# Shaping a Minibinder Against a Peribacillus HEPN Protein

The starting design is a helical, 70-residue minibinder set against a HEPN AbiU2-like domain-containing protein from Peribacillus.

Target: MSKHKTDDILIRQVPILRDFLYHYATYKELIHNENNLSGSKLFWKFTTDAHLLTSVNYWCMVFGSTSNPTHYSKVDFTEEYNYVPFKEYFLEVLNMTHEDYTKYWLKIKGFRDKFSAHREIGYKEPAPYLDIAHKVALHYVSWLEKYITMSSLEMMVEQYQEELQPMIESFKVK

Starting binder: SLSPERRAAVEASVREASAVLGLPPPDPEHPADVFELLRRLGRTKSPKARRARASVYINYKLMAEELERR

Here is the predicted structure of the unmutated complex.
């Protein structure tokens, strides 16, 4: 009764991971086509920025501070026969040193924190590079799939990307 | 409508969870029976029941959200 915390965490966490992947995919499409979309440039900038911020916020809910109720470290599969820790091959998968990942992690968290303040209106920062965050999330989803049966989040995102393509194409300056 | 991949995942998770309890699987499209399965899993203290509960709940939630049209 008292030890069902991992299932309660996963029930909240997996939709956050899915939504991160959706917002990341949308952000990547919009930034890739930056300045090639018809209509209001201001609209596209605000829309692109919203997806970037949401991606960063959702990523931090899982991979940011351990105070987050949906942090990956709160998921416990250690009673499973073939348990392998999520972090076992983490840096190898990323092809990064611990120092490099820590610098990246601090950059992402710092960006999230400054956006949350919002009172730094007019301050501009380069958008953080999300491809590393994306790799972390994909590695984690792959790790979860060893222990729970669930719909492929990657396939869900692929279907969404296929739906997104004709819409983006319709806005392209030709 | 629901993609074949999501339907298969929902069905697999429900079969797996029912097997943990030694019960026949409910119809995954009958919410009351799925909710009863989840309640029974929640009362069962074992790693298999915990994992199965998460699996059913997640797949059902993803299925329900895919069917939403807002």
């Amino acid at each position: 009764m008292s030890k069902h915390k991992t299932d309660d965490i996963l029930i909240r966490q997996v939709p956050i991971l899915r939504d991160f992947l959706y917002h990341y995919a949308t952000y990547k499409e919009l930034i890739h086509n930056e300045n090639n979309l018809s209509g209001s440039k201001l609209f596209w900038k605000f829309t692109t920025d919203a997806h970037l911020l949401t991606s960063v916020n959702y990523w931090c809910m899982v991979f940011g501070s351990t105070s987050n109720p949906t942090h990956y470290s709160k998921v416990d599969f250690t009673e499973e026969y073939n348990y392998v820790p999520f972090k076992e091959y983490f840096l190898e998968v990323l092809n990064m040193t611990h120092e490099d990942y820590t610098k990246y992690w601090l950059k992402i968290k710092g960006f999230r924190d400054k956006f949350s303040a919002h009172r730094e209106i007019g301050y501009k920062e380069p958008a953080p590079y999300l491809d590393i965050a994306h790799k972390v999330a994909l590695h984690y989803v792959s790790w979860l799939e060893k222990y729970i049966t669930m719909s492929s989040l990657e396939m869900m995102v692929e279907q969404y990307q296929e739906e997104l393509q004709p819409m983006i194409e319709s806005f392209k300056v030709k | 409508s629901l993609s074949p991949e999501r339907r298969a995942a929902v069905e697999a998770s429900v079969r797996e969870a029912s097997a943990v309890l030694g019960l026949p699987p409910p119809d995954p499209e009958h919410p009351a029976d799925v909710f009863e399965l989840l309640r029974r899993l929640g009362r069962t203290k074992s790693p298999k029941a915990r994992r199965a509960r998460a699996s059913v709940y997640i797949n059902y939630k993803l299925m329900a959200e895919e069917l939403e049209r807002r």

The binder's third helix forms most of the interface. Its A54, Y57 and I58 cover a nonpolar patch made by target L10, I11 and V14, while S55 and N59 hydrogen-bond to the target loop spanning T149 to S151. Binder R51, R53 and E65 form salt bridges with target E80, the D7/D8 pair and R18, respectively. The first helix adds contacts between target T149 and Q159.

All structures and binding effects here come from computation, not measurement. Each step mutates the reference, meaning the best design so far.

## Step 1: E16K

Predicted affinity following E to K at position 16 turns out lower. Lysine keeps the hydrogen bond to target T149. Elsewhere, binder R50 gains target H4, while R6 and R51 lose target S151 and Y147, respectively. These shifts offer no firm explanation, and E16 stays.

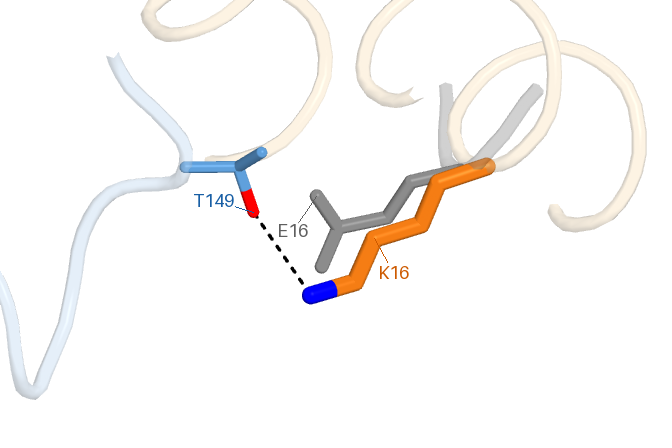
E16K beside target T149, with the old side chain gray, the new one orange and target residues blue. Only one of the repeated predictions is pictured each time, with dashes for its possible hydrogen bonds; the text goes by what most predictions agree on, which may be fewer bonds.

## Step 2: Y57W and I58M

Next to the reference, the variant with Y to W at position 57 and I to M at position 58 is predicted to bind far worse. The original pair rests on target L10, I11 and V14, but the variant has no reliable pose. Either new shape may fit this patch poorly, and both are discarded.

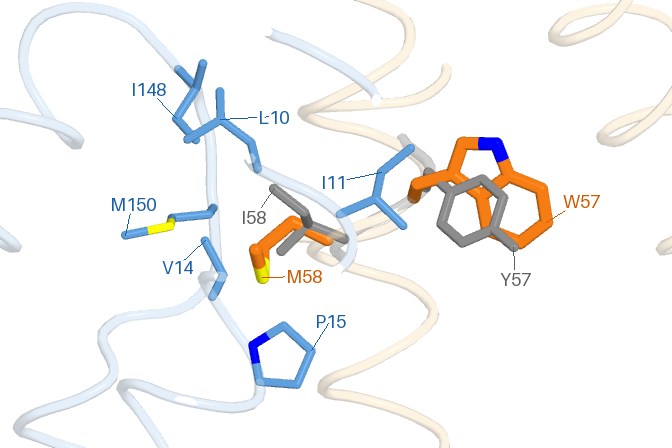
Y57W and I58M, overlaid on the earlier pose, near target L10, I11 and V14.

## Step 3: I58F

If I to F is applied at position 58, modelled binding goes down sharply. Isoleucine sits against target L10 and V14, whereas phenylalanine yields no convincing complex. Both are hydrophobic, so the site probably selects for shape, favoring a compact, branched side chain.

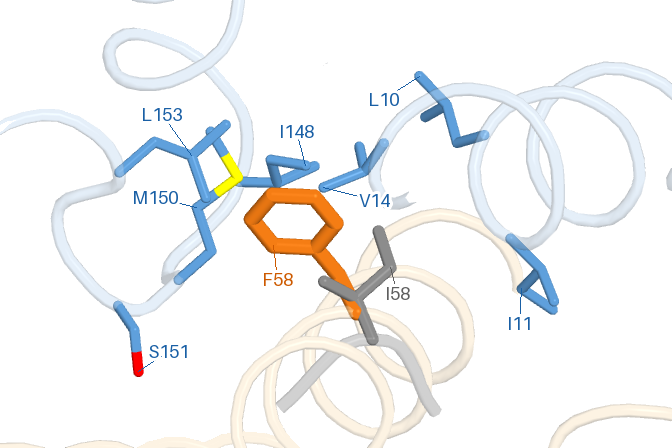
I58F, overlaid on the earlier pose, near target L10, V14 and M150.

## Step 4: E16W and T44E

With E to W at position 16 and T to E at position 44, binding is expected to decrease. Tryptophan only grazes target T149, where glutamate made a hydrogen bond, although binder S55 now packs there. Position 44, in a loop, makes no lasting contact in either form. Position 16 is the likelier cause, but the pair is rejected without being separated.

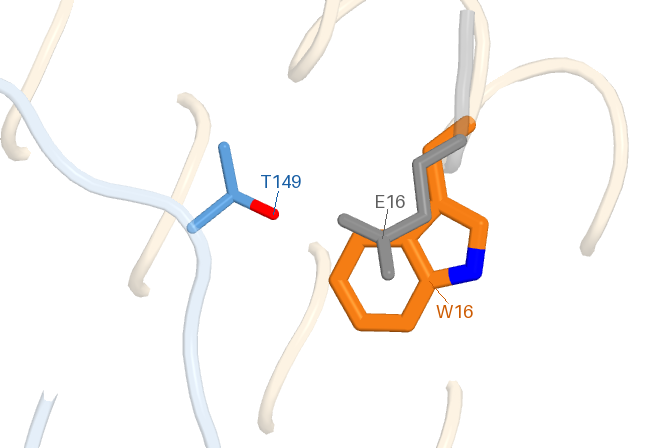
E16W beside target T149.

## Step 5: R6E and N59Q

Predicted affinity following R to E at position 6 and N to Q at position 59 is about unchanged. E6 gives up arginine's packing on target S151 and M156 and its hydrogen bond to Q159. Q59 still bonds to target S151 but misses the T149 backbone. Binder L62, M63 and E66 pick up target P15, M156 and Y22, respectively, perhaps offsetting those losses. The reference stands.

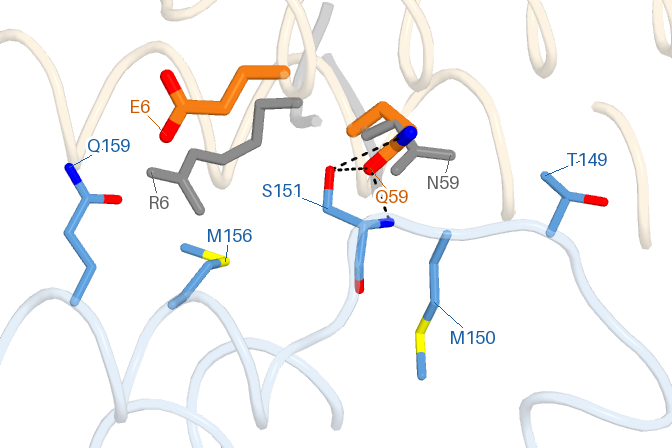
R6E and N59Q with target T149, S151, M156 and Q159.

## Step 6: S13D and R50H

Against the reference, the variant with S to D at position 13 and R to H at position 50 binds far worse in the prediction. Originally, serine just brushes target T149 and arginine lies against target D7. No dependable pose remains. Adding an acid and removing a positive charge may both be unwelcome on this partly acidic surface.

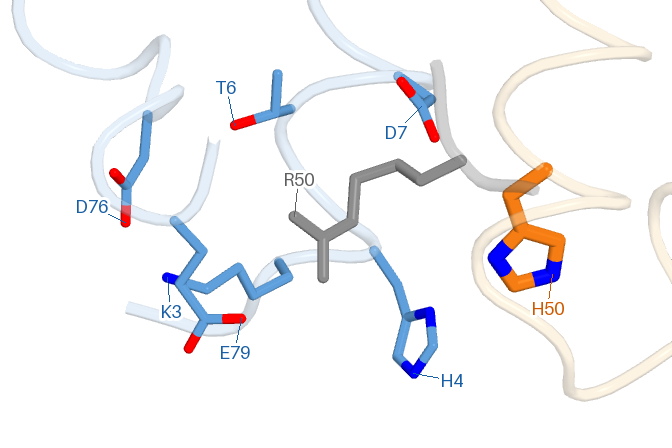
R50H near target H4, D7 and E79.

## Step 7: A9Y and R53E

If A to Y at position 9 and R to E at position 53 are applied, computed binding falls steeply. No pose can be trusted. Tyrosine may crowd target S151, where alanine nestles, and glutamate would repel target D7 and D8, which arginine bridges. Either could account for the result.

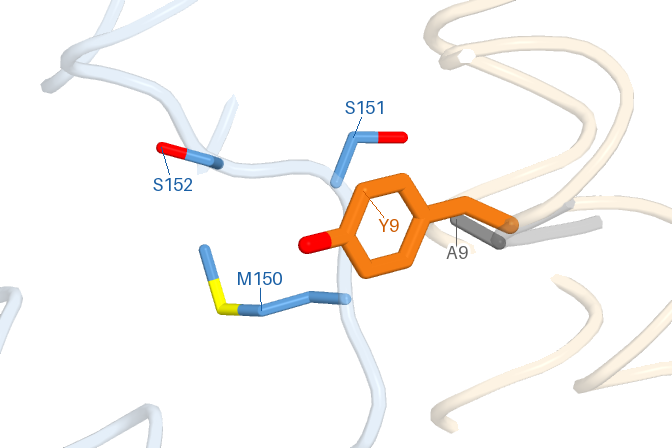
A9Y beside target M150, S151 and S152.

## Step 8: K61D

With K to D at position 61, binding is expected to increase. Lysine packs against target P15, while aspartate makes only glancing contact with P15 and R18. No new salt bridge appears, but a negative charge near target R18 is plausibly more favorable than a positive one. This variant becomes the reference.

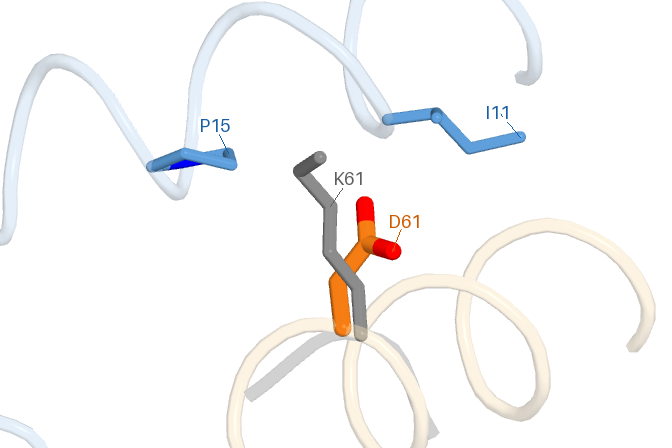
K61D near target I11 and P15.

## Step 9: A9L

Predicted affinity following A to L at position 9 turns out lower. Leucine reaches target M150 as well as S151, and binder R50 gains target K5. More contact need not mean a better fit: alanine probably lets the first helix lie close to the loop, and it stays.

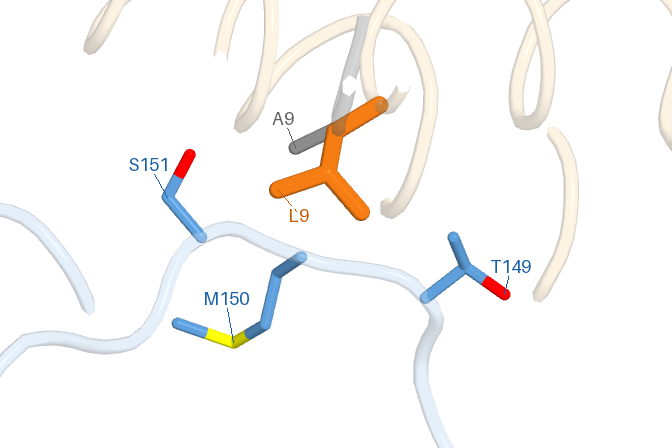
A9L beside target T149, M150 and S151.

## Step 10: R50Q and R53V

Next to the reference, the variant with R to Q at position 50 and R to V at position 53 is predicted to bind much worse. Q50 keeps target H4 but loses D7, and V53 abandons the salt bridges to target D7 and D8. Binder R51 swings from target E80 to D7, and A54 shifts from target L10 to I11. Stripping positive charge from this acidic region seems to unsettle the helix.

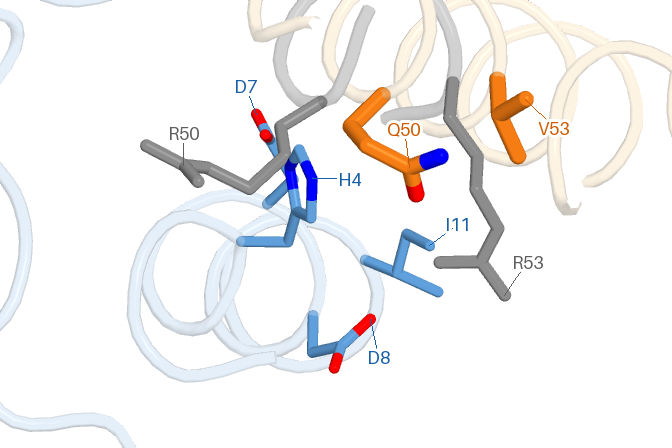
R50Q and R53V with target H4, D7 and D8.

## Step 11: R50Y

If R to Y is applied at position 50, modelled binding drops heavily. Tyrosine retains target H4 and D7 and adds K3, so lost packing is not the explanation. This single mutation suggests that arginine's charge or flexibility matters beside target D7.

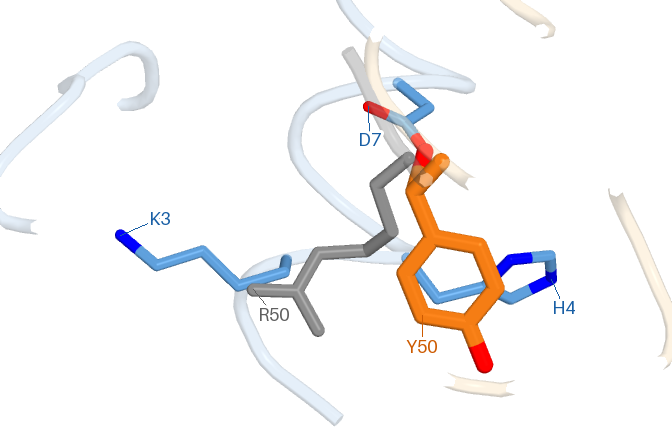
R50Y with target K3, H4 and D7.

## Step 12: A54T

With A to T at position 54, binding is expected to decrease greatly. Threonine hydrogen-bonds to target D7 but loses alanine's contact with L10. Binder R53 loses its bridge to D7, R51 moves there from target E80, and P47 leaves target E79. Even slight extra bulk appears to disturb the whole neighborhood.

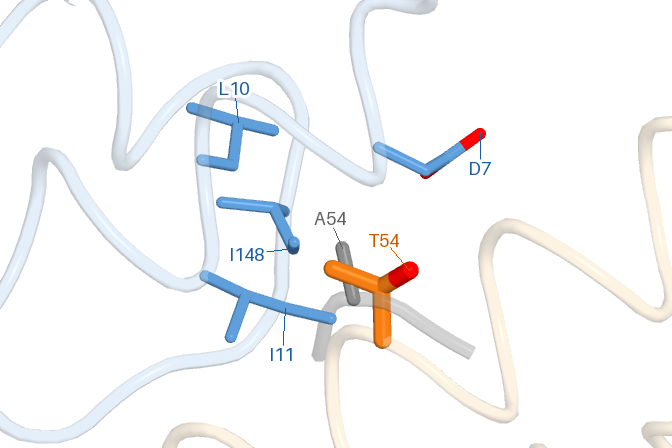
A54T among target D7, L10, I11 and I148.

## Step 13: R50L and A54N

Predicted affinity following R to L at position 50 and A to N at position 54 turns out far lower. The original residues cover target H4, D7 and L10, but the variant finds no credible placement. It both removes a charge and enlarges a tightly placed residue, and their separate costs are unknown.

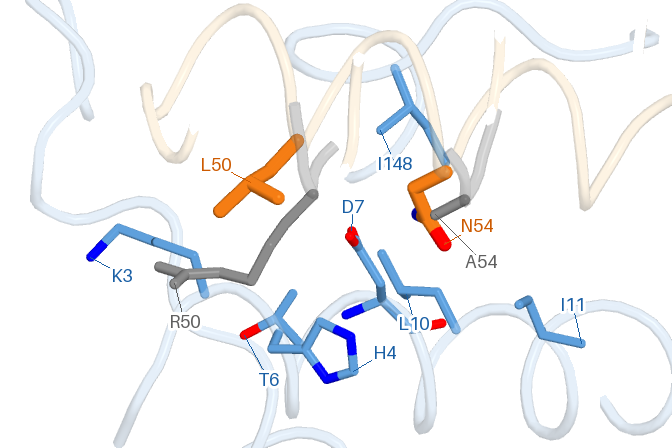
R50L and A54N near target H4, D7 and L10.

## Step 14: N59H

Compared with the reference, the variant with N to H at position 59 is computed to bind far worse. Asparagine packs on target M150 and hydrogen-bonds to the T149 and S151 backbone. Histidine leaves the pose uncertain. Since glutamine was tolerated alongside R6E, this loop probably needs an amide, whose geometry a ring cannot copy.

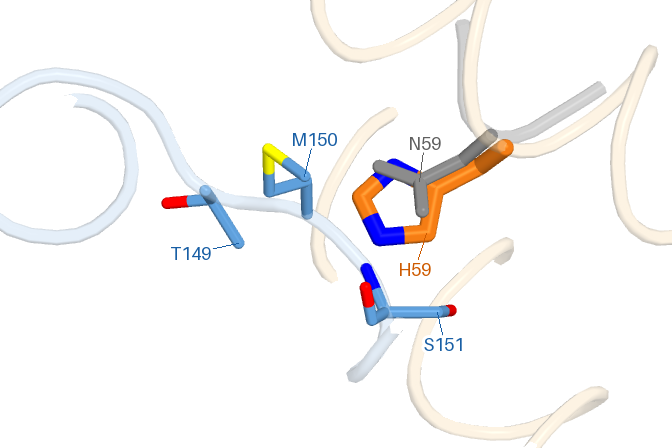
N59H beside target T149, M150 and S151.

## Step 15: E5D and Y57K

If E to D at position 5 and Y to K at position 57 are applied, predicted binding goes up. D5, like glutamate, bonds to the target S152 backbone and packs on M155. K57, like tyrosine, rests on target I11. Binder R50 now lies against target K5 despite their like charges. The contacts do not explain the gain or assign it to either mutation, and both enter the reference.

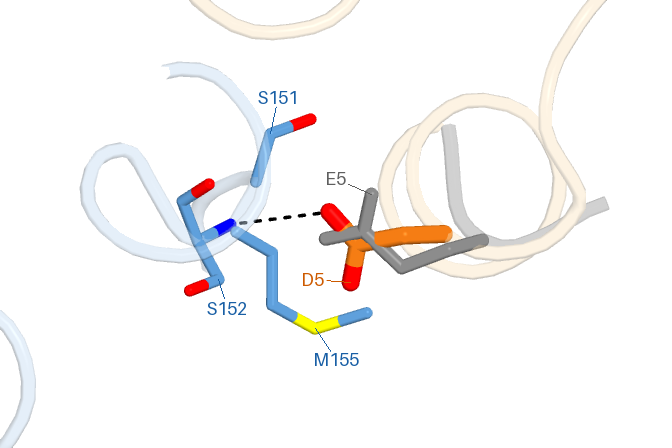
E5D with target S151, S152 and M155.

## Step 16: R6S

With R to S at position 6, binding is expected to decrease. Arginine packs on target M156 and hydrogen-bonds to Q159, whereas serine only skims S151. Reach probably helps here; the similar loss in step 5 may have been masked by N59Q.

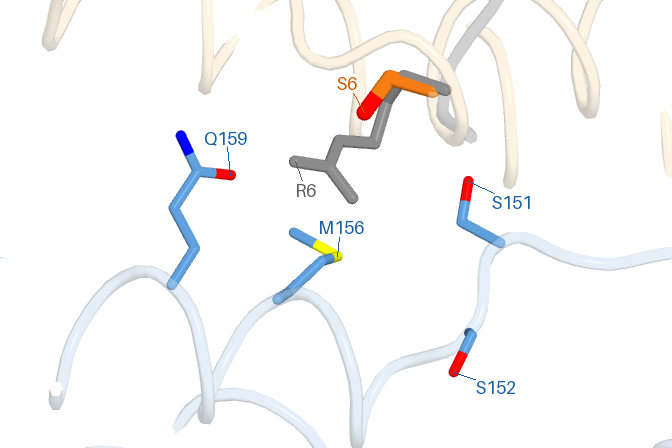
R6S near target S151, M156 and Q159.

## Step 17: D5M and R50H

Predicted affinity following D to M at position 5 and R to H at position 50 turns out lower. M5 spreads over target S152, M155 and M156 but loses the backbone hydrogen bond. H50 keeps target D7 and exchanges K5 for H4. Relief from the neighboring lysine's charge seems not to repay the combined losses, so the reference stands.

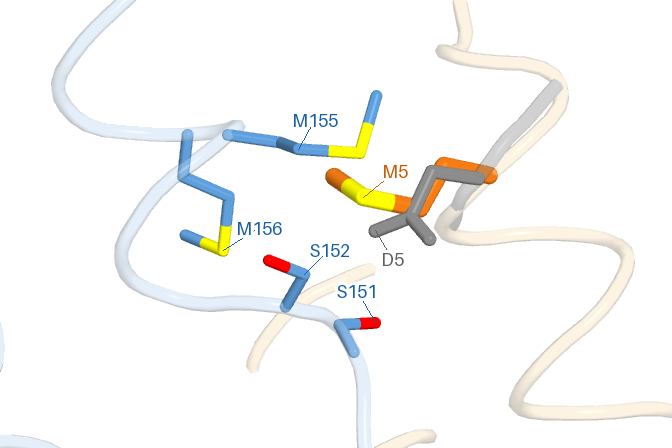
D5M with target S152, M155 and M156.

## Step 18: I58F

Next to the current reference, the variant with I to F at position 58 is predicted to bind far worse. This time a pose emerges. The ring keeps target V14 but leaves L10 and I11 for M150 and L153, and binder R50 parts from target K5. Phenylalanine apparently cannot occupy isoleucine's place on the patch.

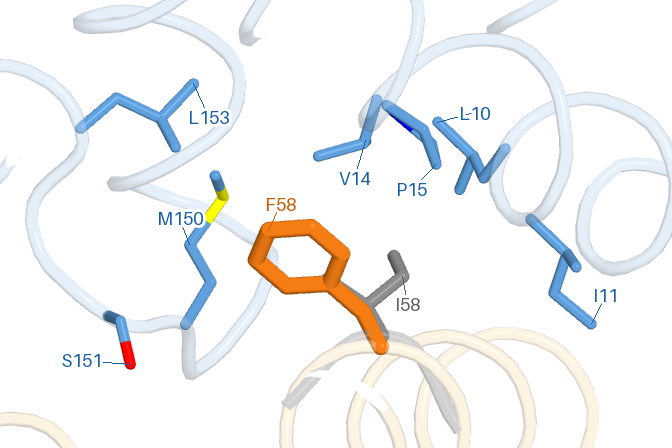
I58F among target L10, I11, V14, M150 and L153.

## The final design

The best design is the variant from step 15, carrying E5D, Y57K and K61D. It has a confidently modelled interface and is predicted to bind far better than the start.

Final binder: SLSPDRRAAVEASVREASAVLGLPPPDPEHPADVFELLRRLGRTKSPKARRARASVKINYDLMAEELERR

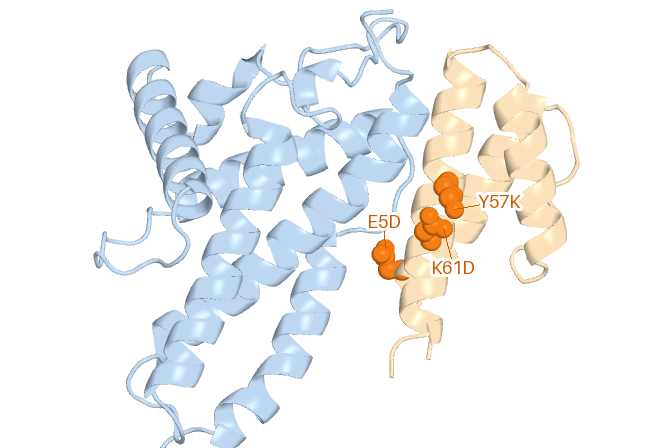
The final complex, with the target pale blue, the binder pale orange and the mutated side chains as orange spheres.

## What this target wants

The predictions favor a closely fitted third helix, with small A54 against target D7 and L10, branched I58 on target L10, I11 and V14, and an amide at position 59 bonding to the T149 to S151 loop. Around this core, they favor arginines at binder positions 50 and 53 by target D7 and D8, and aspartate over lysine at position 61 near target R18. The salt bridges from binder R51 and E65 persist in the final design, though neither residue is mutated.

On the first helix, the predictions favor small A9, long R6 reaching target Q159, and E16 beside target T149. Binder D5 and K57 are supported only as a pair. The changes to avoid are added bulk at positions 9 and 54, rings at 58 and 59, and loss of the arginines facing the acidic patch, even when a replacement touches more of the target.